The target is an Actinomycetes protein containing a gamma-glutamylcyclotransferase AIG2-like domain, and the sequence here may cover just that domain. Its binding site is largely helical, with strands and loops contributing, and mixes hydrophobic side chains with charged groups and exposed backbone.

Target sequence: MEHLFSYGTLRLASVQRGTFGAELPTRDDALPGFRLGMLTITDPHVIALSGSDQHPILEATDDPTDRVAGSVLDLTPEQLAAADAYEVADYVRVAVTLASGTPAWVYVAAR

The starting design, a 65-residue minibinder: NETPLEREAREFLIEFFFENPQDDQQRAFEAGLAAFAAKKGGTLSAEERRVAIRTIRFLISVLFQ

Predicted starting complex, target first:
Amino acid sequence: MEHLFSYGTLRLASVQRGTFGAELPTRDDALPGFRLGMLTITDPHVIALSGSDQHPILEATDDPTDRVAGSVLDLTPEQLAAADAYEVADYVRVAVTLASGTPAWVYVAAR
Amino acid sequence: NETPLEREAREFLIEFFFENPQDDQQRAFEAGLAAFAAKKGGTLSAEERRVAIRTIRFLISVLFQ
């Protein structure tokens, strides 16, 4: 099994069903060494819809006491490949160690 | 560079959520996907489905942050 950390919409049962065809085993965990920063949205239609020009984004920090709460999803290798296909092209998958000690994947912004 | 399909999905779904506010992330995801499928004739190709899901996930993340 592959472990994928998500703080976002992959935690939702409807998104899991839409993406993978099934709800996935999930459990709470946290990602140390990261915080939720902000990315400025430039599309005026998105800003008008959301009422905000800000969008949360994972940012690595130098402080291991920083952490982001989220969930670990247990995936087959085939389901992990499917998750990659559904991410915005601007994200890459990187290896991390979660607060529980679990080695996992997380999507971060590509440089 | 956004493909024509990506632009179509983004423009449609932004207007859909403007006109059909949702109070729940799960309902928003289901409603957006169903609406785009209806726009495309009832069934989405694999590529259309991937583009729709990516677009809806982004829009929900900004709407319910």

The binder's first helix lies against target His45 and Leu49, and its second meets the target stretch from Leu12 to Gly18. Its third spans the site, from target Tyr86 to His55. Every mutation below is in the binder. All structures and effects come from computer predictions of the interface, and none has been confirmed by experiment.

## Positions 25 and 29

What happens on changing glutamine 25 to leucine and phenylalanine 29 to histidine?

Prediction: The variant comes out far behind the starting design. In helix 2, Gln25 originally rests against target Leu12, while Phe29 covers target Ser14, Val15 and Gly18. A more polar ring may suit that patch poorly, but the variant has no reliable placement in which to check.

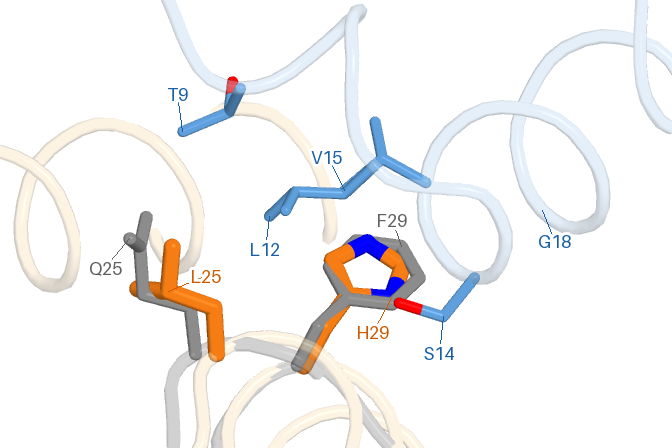
Glutamine 25 to leucine and phenylalanine 29 to histidine, overlaid on the earlier pose, with old side chains gray, new ones orange and target residues, including Leu12 and Val15, blue. Throughout, dashed lines are the polar contacts of just the one model drawn; the text follows the consensus of the predictions, so the two can differ.

## Positions 59 and 60

How does the binder respond to leucine 59 to lysine and isoleucine 60 to valine?

Prediction: The effect is negative, and the binding pose becomes uncertain. Leu59 only grazes target Val46 and Leu49, as Ile60 does target Thr9, so the original contacts explain little.

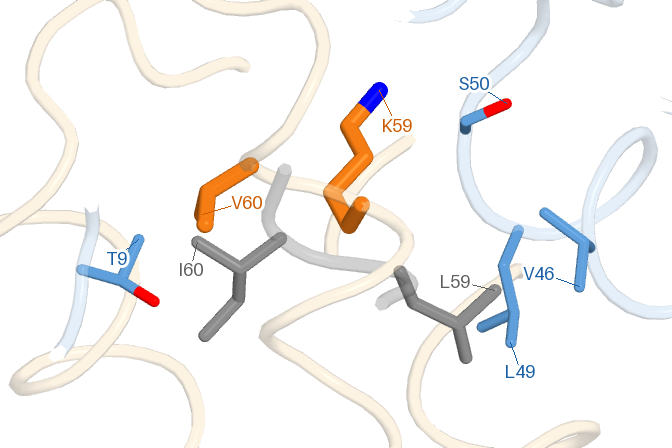
Leucine 59 to lysine and isoleucine 60 to valine, near target Thr9, Val46 and Leu49.

## Positions 17 and 60

What about phenylalanine 17 to glycine with isoleucine 60 to tyrosine?

Prediction: This pair is expected to weaken binding greatly, and no dependable pose emerges. Glycine removes the ring lying against target Leu49 and may destabilize helix 1. Tyrosine adds bulk near target Thr9, so either mutation could be responsible.

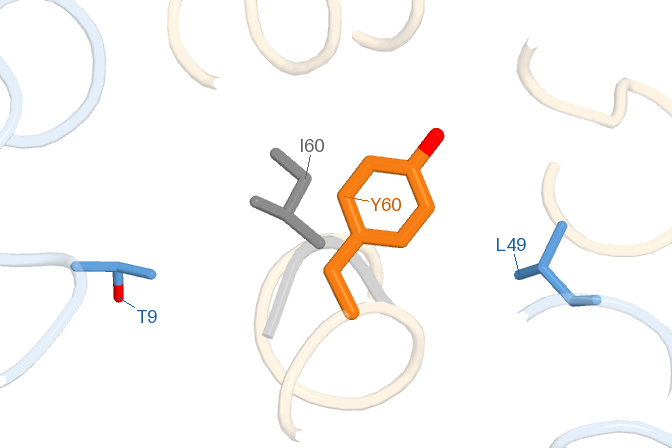
Isoleucine 60 to tyrosine, with target Thr9 and Leu49.

## Positions 29 and 58

Where do phenylalanine 29 to valine and phenylalanine 58 to tyrosine leave the design?

Prediction: It comes out behind, with its placement unresolved. Valine probably covers less of the target around Val15, while tyrosine brings a hydroxyl to a ring that sat against target Val46 and His55. Burying that group without a partner could be costly.

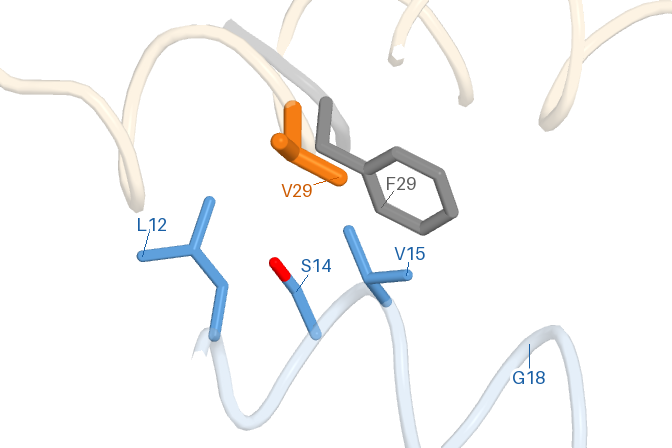
Phenylalanine 29 to valine, beside target Ser14, Val15 and Gly18.

## Positions 49 and 61

What follows from arginine 49 to leucine and serine 61 to leucine?

Prediction: The effect is strongly negative. Leucine's side chain cannot replace the hydrogen bond from Arg49 to the backbone of target Gly18. Ser61 only brushes target His55, where something larger might crowd. Without a trustworthy pose, both explanations remain tentative.

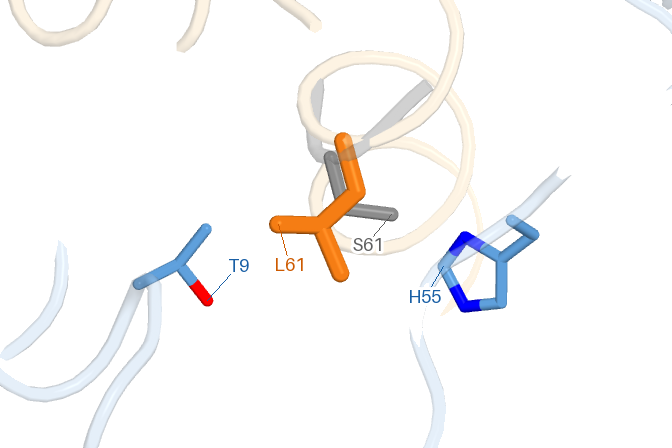
Serine 61 to leucine, overlaid on the earlier pose near target Thr9 and His55.

## Positions 14 and 26

How do isoleucine 14 to glutamine and glutamine 26 to tryptophan fare?

Prediction: They come out far behind, without a settled pose. Ile14 originally contacts target His45 and Leu49, and Gln26 hydrogen-bonds to target Ala13 and Ser14. The variant makes a hydrophobic contact polar and puts a bulky ring in a hydrogen-bonding spot, plausibly upsetting both.

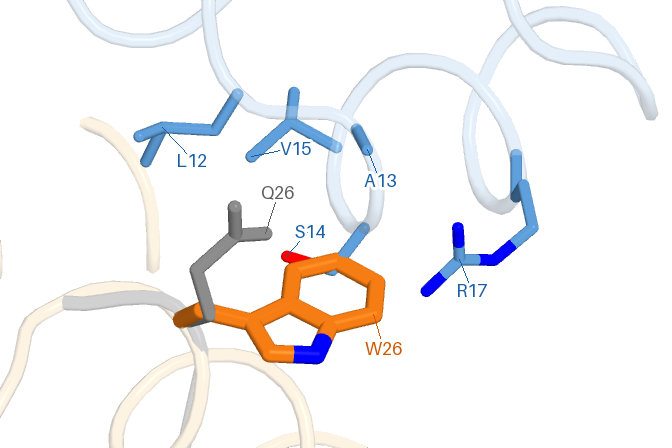
Glutamine 26 to tryptophan, overlaid on the earlier pose near target Leu12, Ala13 and Ser14.

## Positions 18 and 58

What is the effect of phenylalanine 18 to isoleucine plus phenylalanine 58 to asparagine?

Prediction: Modelled binding weakens sharply, and the binder cannot be placed reliably. The lost rings lay against target Leu49 (Phe18) and target Val46 and His55 (Phe58). Small, polar asparagine is the greater chemical departure, though its effect is not isolated.

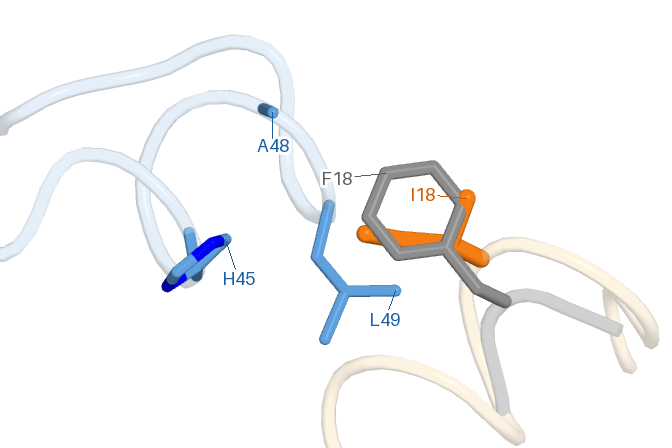
Phenylalanine 18 to isoleucine, near target His45, Ala48 and Leu49.

## Positions 26 and 54

What happens with glutamine 26 to aspartate and arginine 54 to lysine?

Prediction: The variant comes out ahead, replacing the start as the best design so far. Asp26 keeps glutamine's contacts, including hydrogen bonds to the target's Ala13 and Ser14 backbone and Ser14 side chain. These residues begin a helix, where exposed backbone NH groups often welcome a negative charge.

Lys54 trades arginine's contacts with target Ala85 and Val88 for a salt bridge to target Asp90. Either mutation could supply the gain.

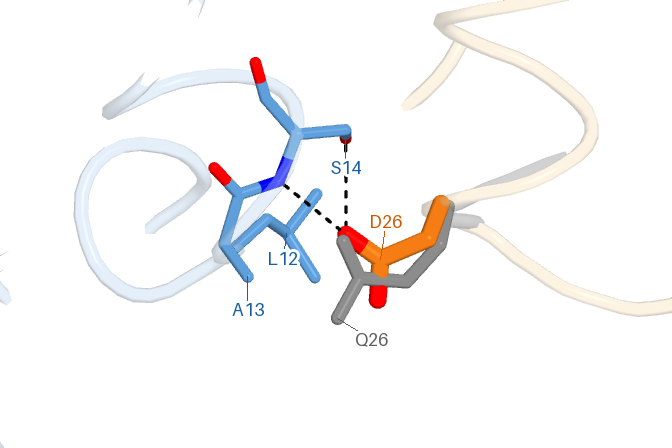
Glutamine 26 to aspartate, beside target Leu12, Ala13 and Ser14.

## Positions 30 and 50

How does this design take glutamate 30 to valine and arginine 50 to lysine?

Prediction: The effect is large and negative, leaving the pose in doubt. Valine cannot form Glu30's salt bridge with target Arg17, a plausible cause. Lysine retains Arg50's charge but might alter its contact with target Tyr86.

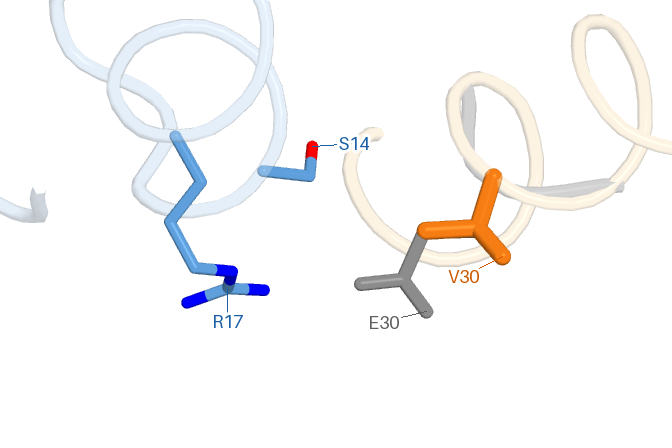
Glutamate 30 to valine, overlaid on the earlier pose near target Ser14 and Arg17.

## Positions 18 and 49

What comes of phenylalanine 18 to arginine and arginine 49 to lysine?

Prediction: The pair is expected to strengthen binding, and both mutations carry forward. Arg18 only skims target Leu49, which phenylalanine lay against, while position 49 has marginal contact with target Gly18 before and after. These contacts do not explain the gain, but the ring at 18 appears dispensable.

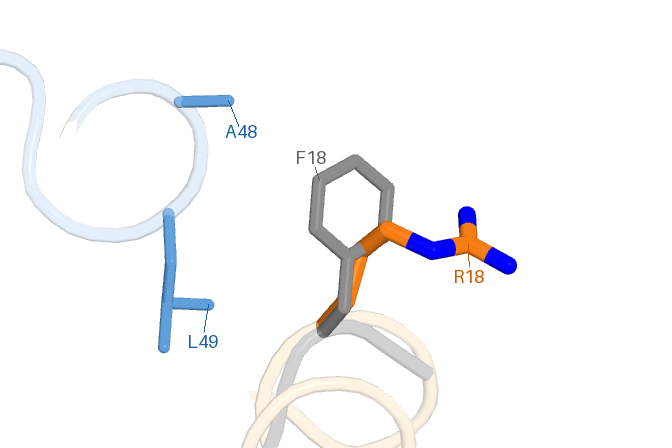
Phenylalanine 18 to arginine, with target Ala48 and Leu49.

## Positions 26 and 30

Where do aspartate 26 to asparagine and glutamate 30 to aspartate lead?

Prediction: The variant comes out about level with the best design so far and is not kept. Asn26 preserves the hydrogen bonds to target Ala13 and Ser14. Asp30 loses contact with target Ser14 but still pairs with target Arg17, and binder Lys49 settles against target Gly18. Keeping these polar interactions may matter more than the charge at 26 or the length at 30.

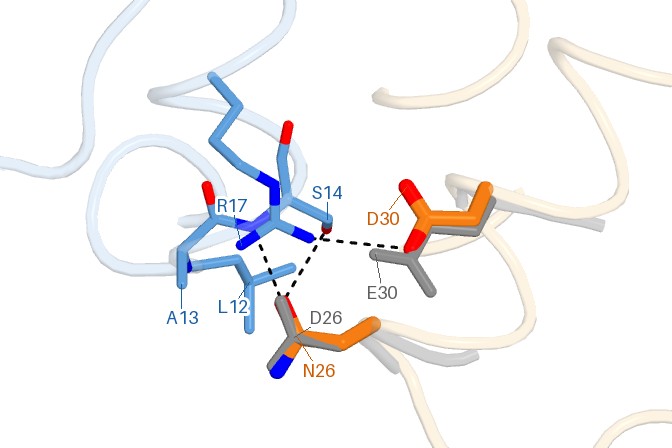
Aspartate 26 to asparagine and glutamate 30 to aspartate, near target Ala13, Ser14 and Arg17.

## Positions 14 and 29

What about isoleucine 14 to tryptophan with phenylalanine 29 to serine?

Prediction: The variant falls far behind and has no convincing pose. Tryptophan may be too large where Ile14 fits against target His45, Val46 and Leu49. Serine may be too small and polar to replace Phe29 over target Ser14 and Val15.

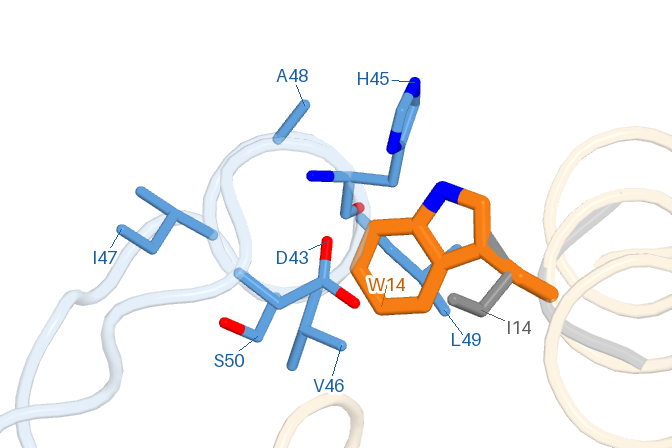
Isoleucine 14 to tryptophan, overlaid on the earlier pose near target His45, Val46 and Leu49.

## Positions 50 and 54

How do arginine 50 to valine and lysine 54 to arginine fare together?

Prediction: The effect is positive, and both join the best design so far. Val50 maintains the contact with target Tyr86, suggesting that it needs no charge. The restored Arg54 gives up the salt bridge to target Asp90, but hydrogen-bonds to the backbone of target Ala85 and Glu87 and lies along target Tyr86, Glu87 and Val88.

Arginine's branched tip is well suited to backbone carbonyls. Still, lysine also arrived in a favorable pair, so neither is established as better alone.

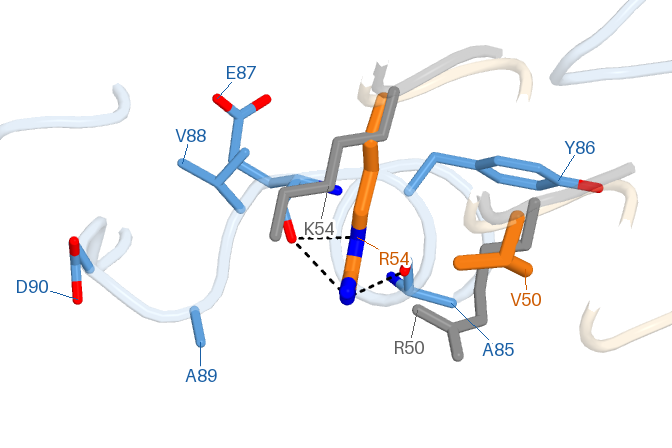
Arginine 50 to valine and lysine 54 to arginine, beside target Ala85 through Asp90.

## Positions 32 and 63

What follows from glycine 32 to alanine and leucine 63 to valine?

Prediction: The variant comes out ahead, and both mutations stay. Val63 retains leucine's contact with target Leu49, while neighboring binder Val62 now reaches target Val46. Position 32 has no consistent target contact in either form. Alanine may steady helix 2, or the smaller valine may let helix 3 sit more snugly.

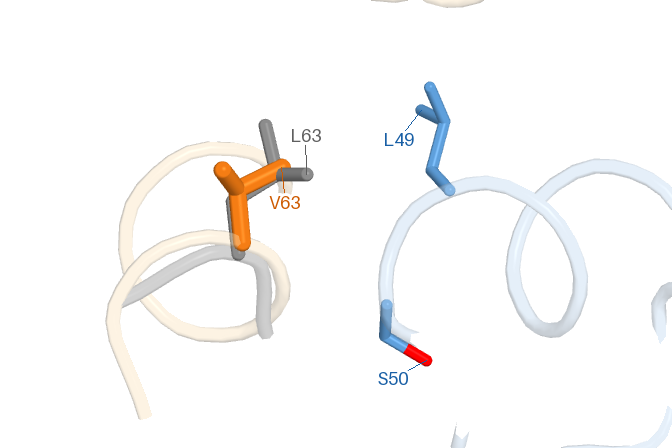
Leucine 63 to valine, near target Leu49 and Ser50.

## Positions 14 and 59

What is the effect of isoleucine 14 to methionine and leucine 59 to threonine?

Prediction: Binding is computed to weaken greatly, with no reliable placement. Flexible methionine may fit target His45 and Val46 less well than isoleucine. Leu59 has little contact with target Val46 and Leu49, but might support the binder's own fold in a way polar threonine cannot.

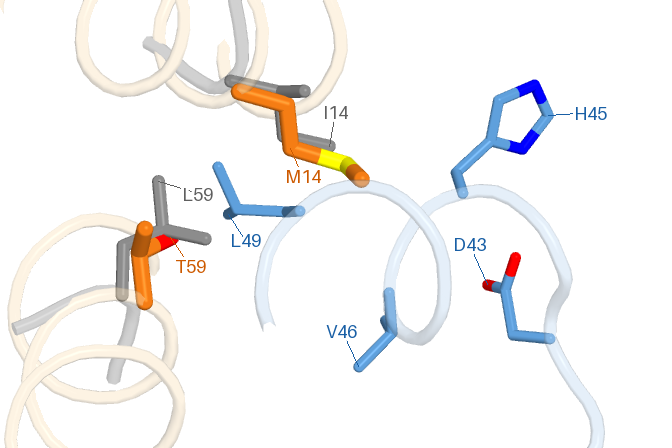
Isoleucine 14 to methionine and leucine 59 to threonine, with target His45, Val46 and Leu49.

## Positions 50 and 65

What happens with valine 50 to methionine and glutamine 65 to asparagine?

Prediction: The variant comes out behind the best design so far. Met50 still meets target Tyr86. Asn65 loses glutamine's hydrogen bond to the backbone of target Gln54 and most of its contact with target Pro56. Its shorter reach is a likely explanation, although methionine may contribute.

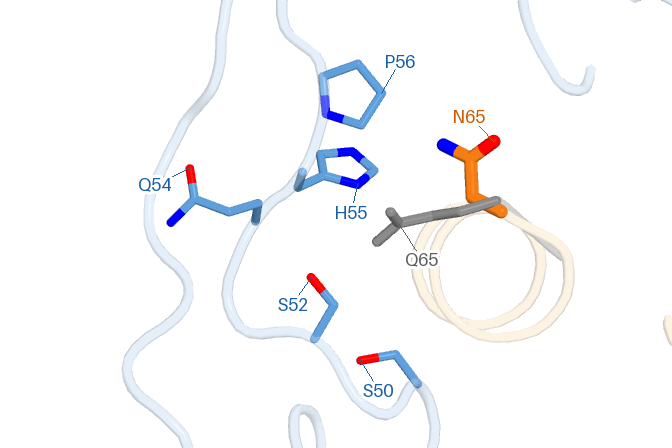
Glutamine 65 to asparagine, near target Gln54, His55 and Pro56.

## What this target wants

The best design overall: NETPLEREAREFLIEFFRENPQDDQDRAFEAALAAFAAKKGGTLSAEEKVVAIRTIRFLISVVFQ

It comes out far ahead of the start in the prediction, with a confidently modelled interface. Its new residues are Arg18, Asp26, Ala32, Lys49, Val50 and Val63.

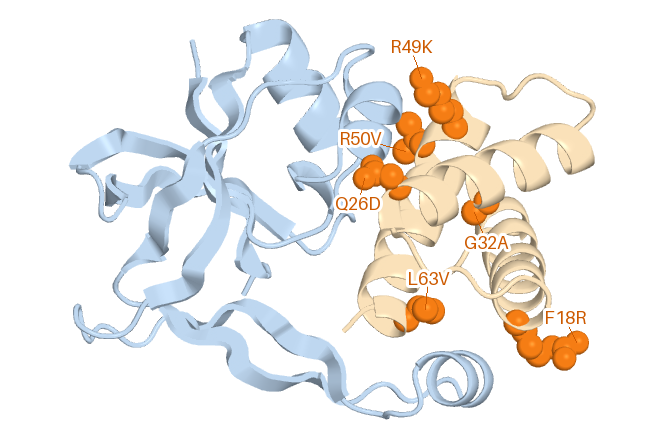
The final complex, with the target pale blue, the binder pale orange and side chains that differ from the start as orange spheres.

The predictions favor hydrophobic cover for the target's Val46 and Leu49, supplied by binder Ile14, Phe17, Phe58, Val62 and Val63. They likewise favor binder Phe29 over target Val15, and aliphatic side chains at binder positions 50 and 53 against target Tyr86.

Around these patches, the favored binder has a compact hydrogen-bond acceptor at 26 for target Ala13 and Ser14, and an acid at 30 for target Arg17. Its long, polar Lys49, Arg54 and Gln65 reach the target backbone, while its small Ser61 hydrogen-bonds to target His55. Binder Arg10 and Arg57 form salt bridges with target Asp43 and Glu87, respectively, though no variant tests them.

Because all mutations come in pairs, the cautions about single positions are inferences. The predictions argue against replacing the binder's Ile14 or its phenylalanines at 17, 29 and 58, making 59 polar, adding bulk at 26, 60 or 61, removing the acid at 30, or shortening Gln65.